The target is the 2OG-Fe(II) oxygenase from Telmatocola sphagniphila.

Target sequence: MSNFRFYKYEIGQIFRPHFDDRFTRNSTESSKLTFMIYLSDGLTGGETIFYFDSTKIRARILPKKGMALVFDHLQLHEGAPVKSSVKYVLRSDVMYTGSDD

Starting binder sequence: RERMTEANQRLFRALLGTKEKPARILGVYDDDDGLILIFRPLNPDEFYDELVRMMDADPDGRSGEPQSERVNAQLARAFREEIERLLREQQ

All structures and binding outcomes here are predictions from modelled interfaces, not measurements.

The first mutant changed the binder's Tyr29 to Phe, Leu75 to Tyr and Phe79 to Val. Computed binding held level, so the starting design remained the reference. Phe29 still lay against target Arg58 and Ala59, while the smaller Val79 kept target Phe6 but no longer reached target Tyr88. Neither residue at 75 made a lasting contact.

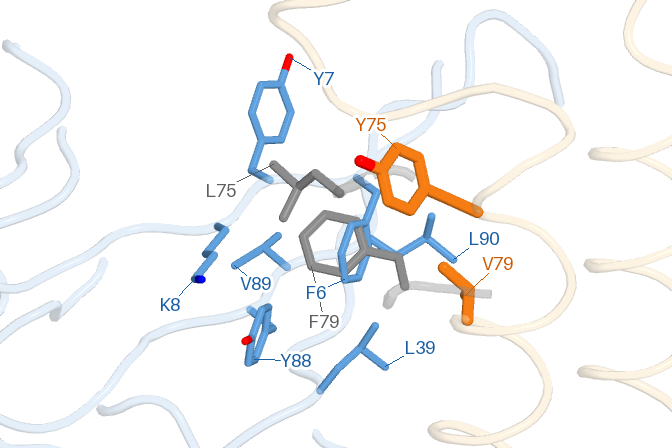
Phe79 to Val and Leu75 to Tyr near target Phe6 and Tyr88, with old side chains gray, new ones orange and target residues blue. Here and below, any dashes link polar atoms that lie close in one sampled model; the text follows the consensus of the predictions, so the two can differ.

With Tyr29 to Leu, Asp31 to Glu and Ser68 to His, the binder was predicted to bind worse. Tyr29 and Asp31 had both engaged target Arg58, the latter through a salt bridge. The mutant could not be placed reliably on the target, leaving the cause uncertain.

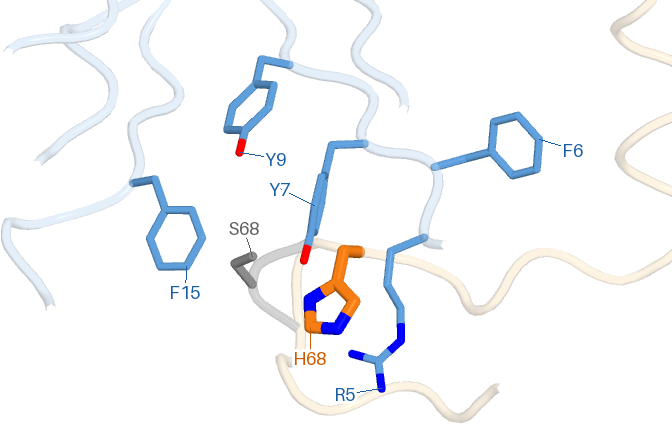
Ser68 to His near target Arg5, Phe6 and Tyr7, with the mutant overlaid on the reference pose.

Asn8 to Asp and Ala76 to Ser were predicted to improve binding greatly, and this mutant became the reference. Like Asn8, Asp8 hydrogen-bonded to the backbone of target Met1 and Met95. Ser76 gave up a faint contact with target Phe6, and binder Pro41 settled against target Ala68. These small differences do not explain so large a gain.

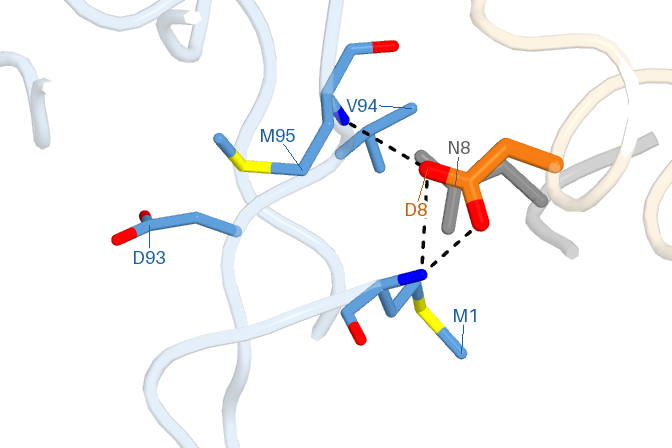
Asn8 to Asp among target Met1, Val94 and Met95.

Glu2 to Arg, Leu26 to Val and Val71 to Tyr left computed binding about the same and were not kept. Arg2 traded a salt bridge with target Lys32 for hydrogen bonds to target Ser30 and Ser99, but approached the like-charged target Arg22. Val26 only grazed target Met67, and Tyr71 lay on target Arg5 instead of Phe6. Gains and losses may have cancelled.

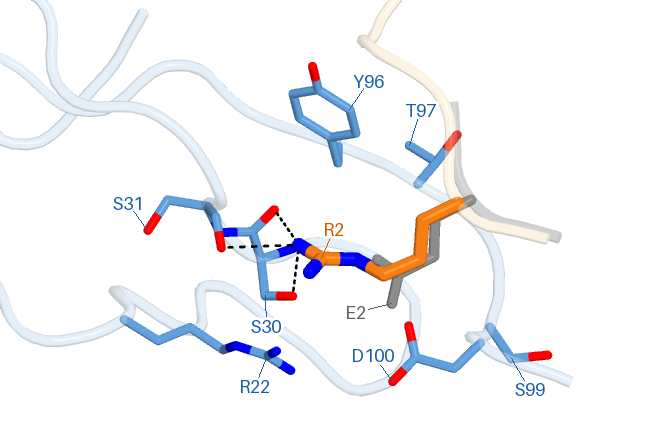
Glu2 to Arg near target Arg22, Ser30 and Ser99.

Computed binding also stayed level with Thr5 to Val and Glu82 to Gln. Valine, similar in shape to threonine, preserved the backbone hydrogen bond to target Met95. Gln82 newly touched target Phe6 and hydrogen-bonded to target Tyr88, but binder Asp60 lost its salt bridge to target Arg25.

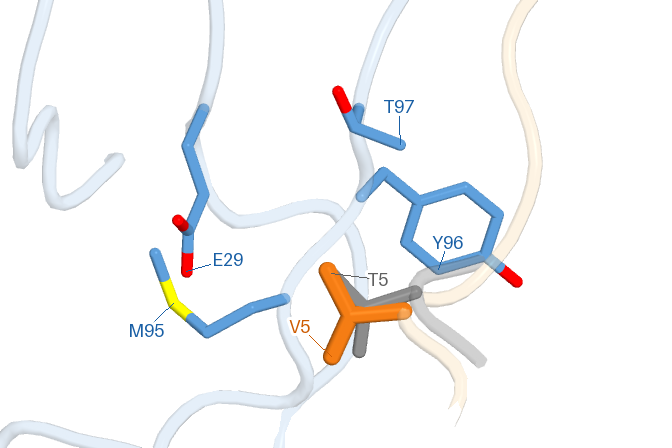
Thr5 to Val beside target Glu29, Met95 and Tyr96.

A mutant carrying Arg3 to Tyr, Met4 to Gln, Met54 to Gln and Gln67 to Glu was predicted to bind far worse. Tyr3 retained the backbone bond to target Thr97. Gln4, however, lost target Val94, and Gln54 swapped packing against target Met1 for a hydrogen bond to its backbone. Polar amides were probably poor replacements for methionine on these nonpolar surfaces.

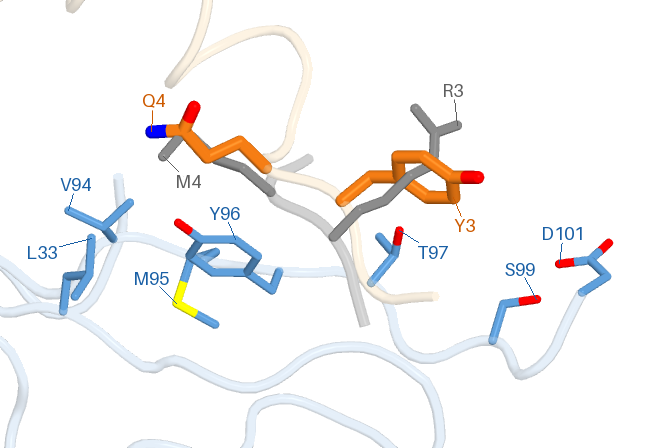
Met4 to Gln and Arg3 to Tyr along target Val94, Tyr96 and Thr97.

Computed binding went down sharply with Arg1 to Asn, Phe39 to Trp and Arg40 to Trp. Asn1 gained a backbone bond to target Ser99, and both tryptophans spread over more of the target, but Arg40's hydrogen bond to the backbone of target Lys65 disappeared. Adjacent bulky rings may have fitted poorly where the binder's second strand paired with the target.

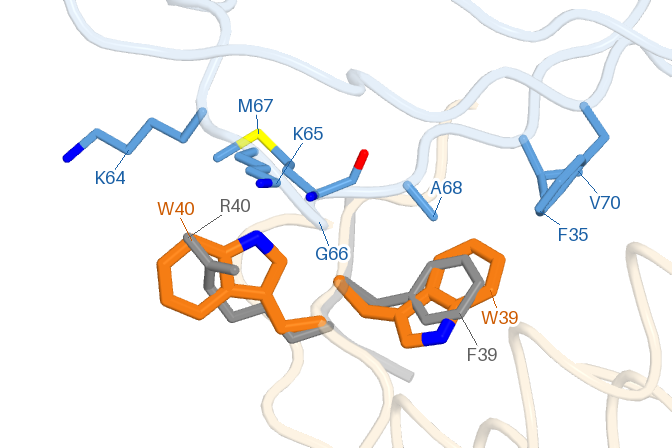
Phe39 to Trp and Arg40 to Trp near target Phe35, Lys65, Met67 and Ala68.

Glu2 to Thr, Met4 to Phe and Leu37 to Phe were predicted to impair binding. The new rings at 4 and 37 added packing against target Leu33 and Val70, respectively, while neutral Thr2 could not form the salt bridge to target Lys32. That loss may have contributed, although Arg2 had given it up without a net penalty.

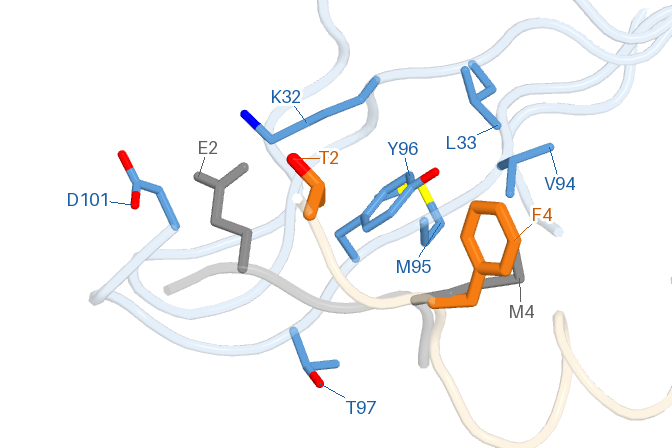
Glu2 to Thr and Met4 to Phe near target Lys32, Leu33 and Tyr96.

After Tyr29 to Asp, Asp33 to Trp and Arg85 to Glu, computed binding went down. Asp29 formed a salt bridge with target Arg58 but gave up the ring's packing on that residue and target Ala59, possibly a poor exchange. Trp33 kept the contacts Asp33 had made, and position 85 stayed clear of the target.

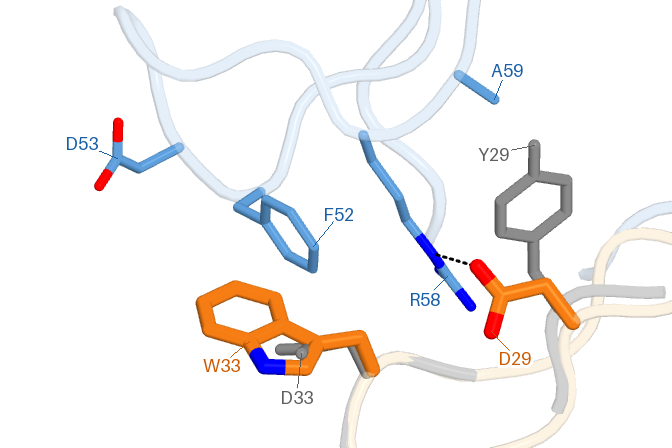
Asp33 to Trp and Tyr29 to Asp near target Phe52, Arg58 and Ala59.

The combination of Glu2 to Leu, Met4 to Pro, Phe47 to Leu and Gln74 to Arg was predicted to bind about as well as the reference, which stayed in place. The salt bridge to target Lys32 vanished, Pro4 lost target Val94, and Leu47 withdrew from target Phe35. New packing by binder Pro66 and Glu82 on target Phe15 and Phe6 perhaps compensated.

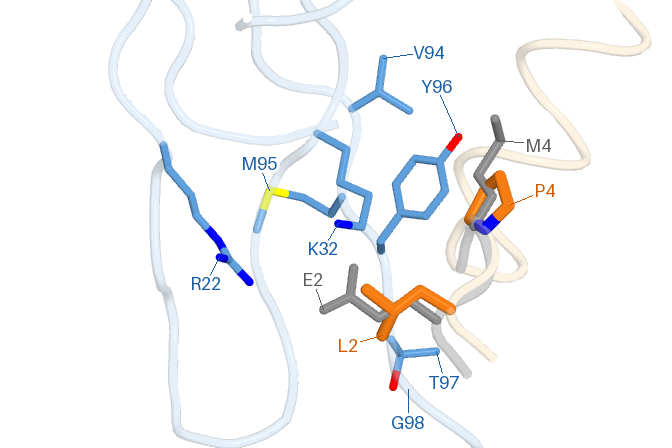
Glu2 to Leu and Met4 to Pro near target Lys32, Val94 and Tyr96.

Asp31 to Glu, Asp58 to Phe and Phe79 to His gave a mutant predicted to bind worse. The longer Glu31 failed to pair with target Arg58, and Phe58 could not reproduce the aspartate's hydrogen bonds to the backbone of target Asn3 and Phe4. The binder also moved on the target, making the effects hard to separate.

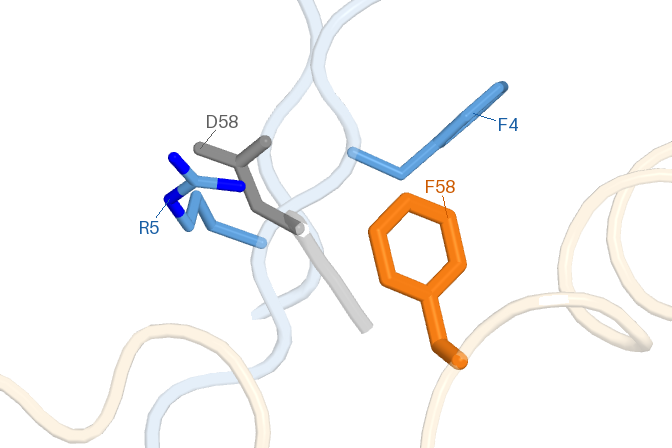
Asp58 to Phe near target Phe4 and Arg5, with the reference overlaid on the mutant's pose.

Computed binding went down when Met4 to Pro was paired with Leu75 to Ala. Pro4 again lost target Val94, and Ala75 was too short to reach target Phe6, which the leucine had contacted in this reference. Since Pro4 had been tolerated in another combination, the truncation at 75 seemed the likelier cause.

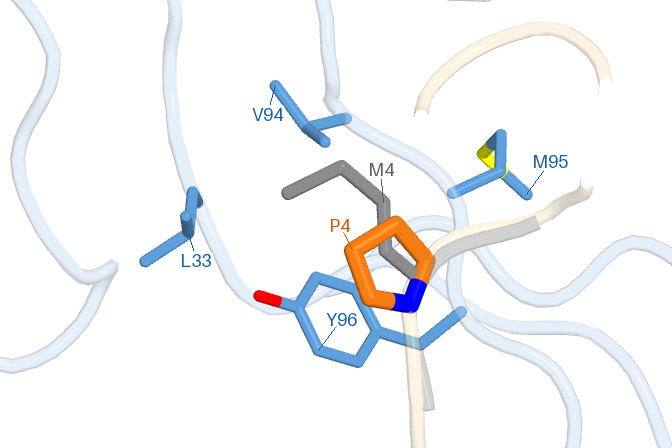
Met4 to Pro beside target Val94 and Tyr96.

Tyr29 to Phe, Ile38 to Ala, Arg40 to Gln and Gln67 to His yielded a mutant predicted to bind far better, and it became the reference. Phe29 packed as the tyrosine had, while Ala38 gave up Ile38's packing on target Ile61, Met67 and Leu69. Gln40 kept the hydrogen bond to the backbone of target Lys65, and His67 made a new backbone bond with target Phe6. The binder shifted, bringing its Leu11 and Leu15 onto target Phe35. A smaller residue at 38 may have allowed this repositioning, but no mutation was tested alone.

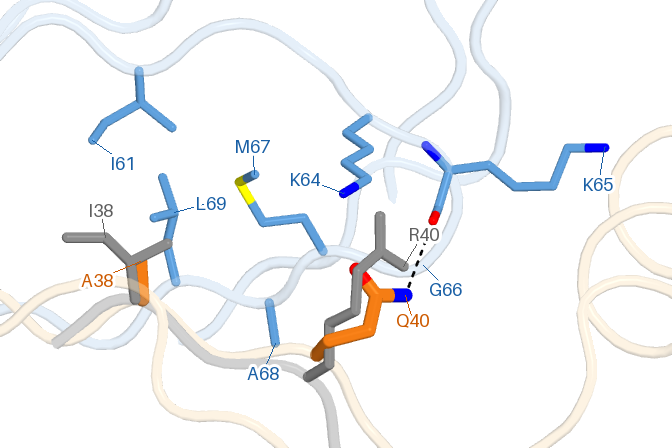
Arg40 to Gln and Ile38 to Ala near target Ile61, Lys65, Met67 and Leu69.

Tyr48 to Met and Leu75 to Gln were predicted to impair binding severely. Tyr48 had covered target Ile37, Leu39, Lys65 and Gly66, whereas Met48 held only Leu39. Gln75 lost target Phe6, as Ala75 had. The pose changed, and binder Asp49 lost its salt bridge to target Lys65.

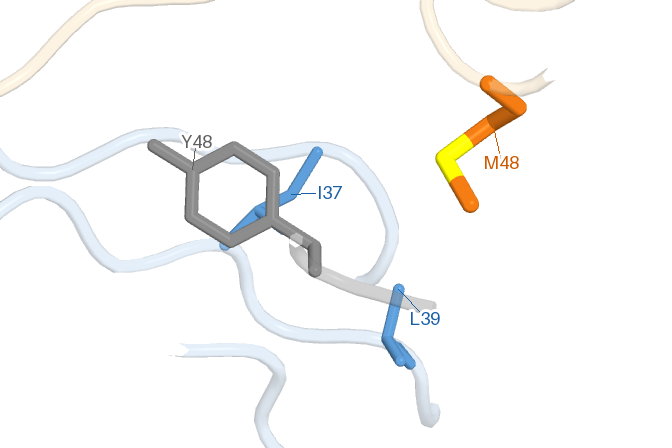
Tyr48 to Met near target Ile37 and Leu39, with the reference overlaid on the mutant's pose.

With Phe29 to Tyr and Glu65 to Ala, computed binding went down steeply. Tyr29 retained target Ala59 but lost target Arg58, Ala65 dropped light contacts with target Phe6 and Tyr7, and the binder shifted. Tyrosine and phenylalanine had seemed interchangeable in the first mutant, so either the new pose was more selective or Glu65 mattered more than its contacts suggested.

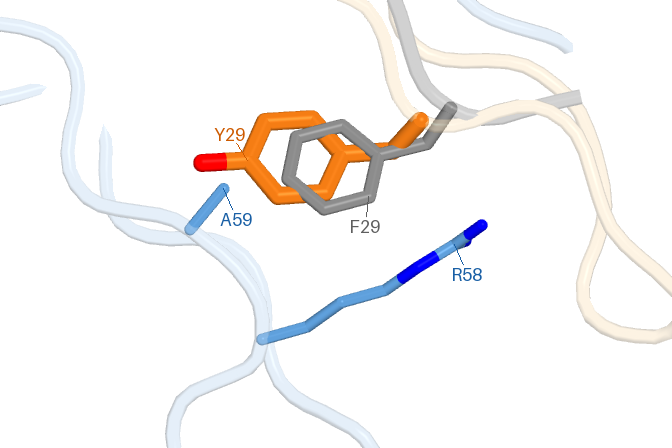
Phe29 to Tyr beside target Arg58 and Ala59.

Asn43 to Leu, Ser63 to Pro and His67 to Ser made computed binding go up, giving a new reference. Leu43 brushed target Ile37. Pro63 stayed against target Glu10, exchanging serine's hydrogen bond there for one to target Gln13. Ser67 kept the backbone pairing with target Phe6 and added a side-chain hydrogen bond to its backbone. Together with proline's rigidity, this may have steadied the binder loop.

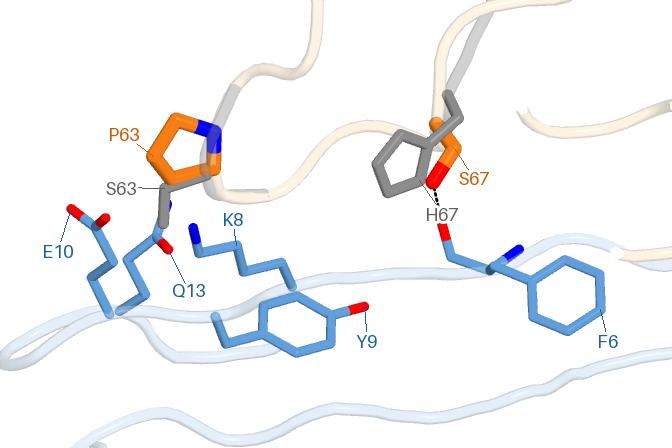
Ser63 to Pro and His67 to Ser along target Phe6, Glu10 and Gln13.

Asp33 to Tyr and Gly34 to Gln made little difference to computed binding and were dropped. Tyr33 lost the contacts with target Phe52, Arg58 and Gln75, but Gln34 kept its backbone bond to that arginine and engaged target Gln75, perhaps making up the difference.

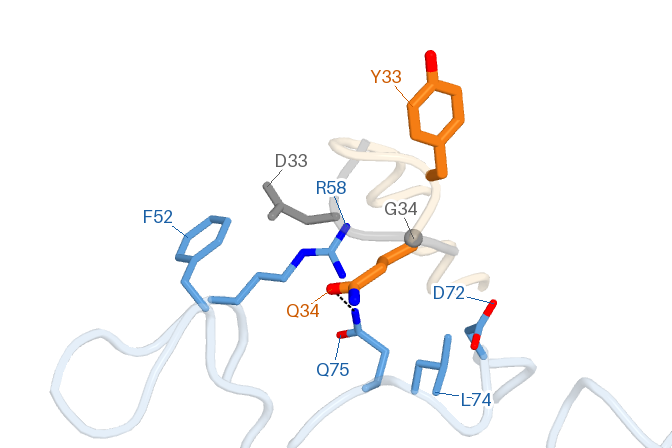
Gly34 to Gln and Asp33 to Tyr near target Phe52, Arg58 and Gln75.

Leu11 to Ile, Leu37 to Val and Tyr48 to Met were predicted to leave binding essentially unchanged. Ile11 still touched target Met1, and Val37 kept its backbone bond to target Val70 while losing the side-chain packing. This time Met48 retained target Leu39, Lys65 and Gly66, which suggests that Gln75 drove the earlier drop.

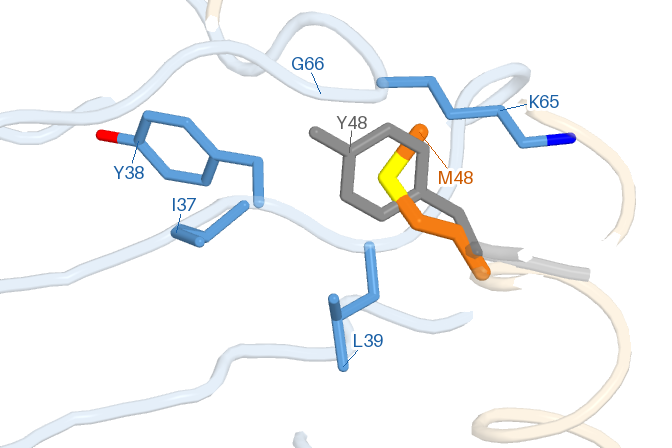
Tyr48 to Met near target Leu39, Lys65 and Gly66.

The best design overall, predicted with a confident interface to bind far better than the start, carried Asn8 to Asp, Tyr29 to Phe, Ile38 to Ala, Arg40 to Gln, Asn43 to Leu, Ser63 to Pro, Gln67 to Ser and Ala76 to Ser.

Final binder sequence: RERMTEADQRLFRALLGTKEKPARILGVFDDDDGLILAFQPLLPDEFYDELVRMMDADPDGRPGEPSSERVNAQLSRAFREEIERLLREQQ

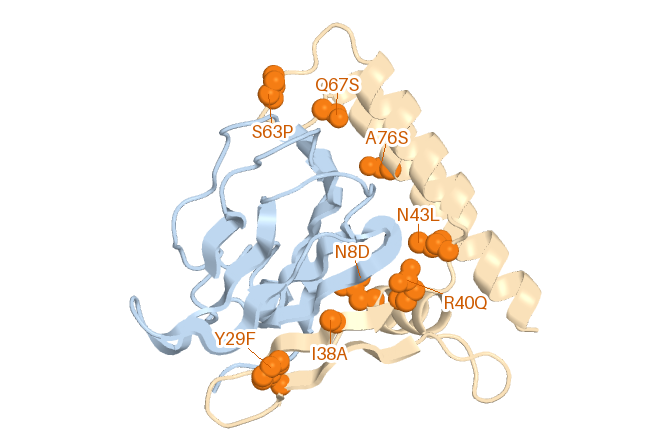
The final complex, with the target pale blue, the binder pale orange and side chains that differ from the start as orange spheres.

The predictions favored a binder that paired its backbone with the target's strands: binder residues 3 and 5 with target Thr97 and Met95, 35, 37 and 39 with target Asp72, Val70 and Ala68, and 64 and 67 with target Lys8 and Phe6. Nonpolar side chains filled in around these bonds, notably Phe12 on target Phe35 and Val94, Ile36 on target Phe50 and Phe71, Tyr or Met at 48 on target Leu39, and Leu75 on target Phe6. Near target Arg58, the favored binder had an aromatic ring at 29 and Asp at 31. The gains came with Asp8 and Ser76, then Phe29, a small residue at 38 and Gln40, then Pro63 and Ser67, always as parts of a group.

With the same caveat, the predictions argued against Ala or Gln at binder position 75, Leu or Asp at 29, Glu at 31, paired glutamines at 4 and 54, paired tryptophans at 39 and 40, and combining Tyr29 with Ala65. Extra contacts from larger side chains were no guarantee of better computed binding.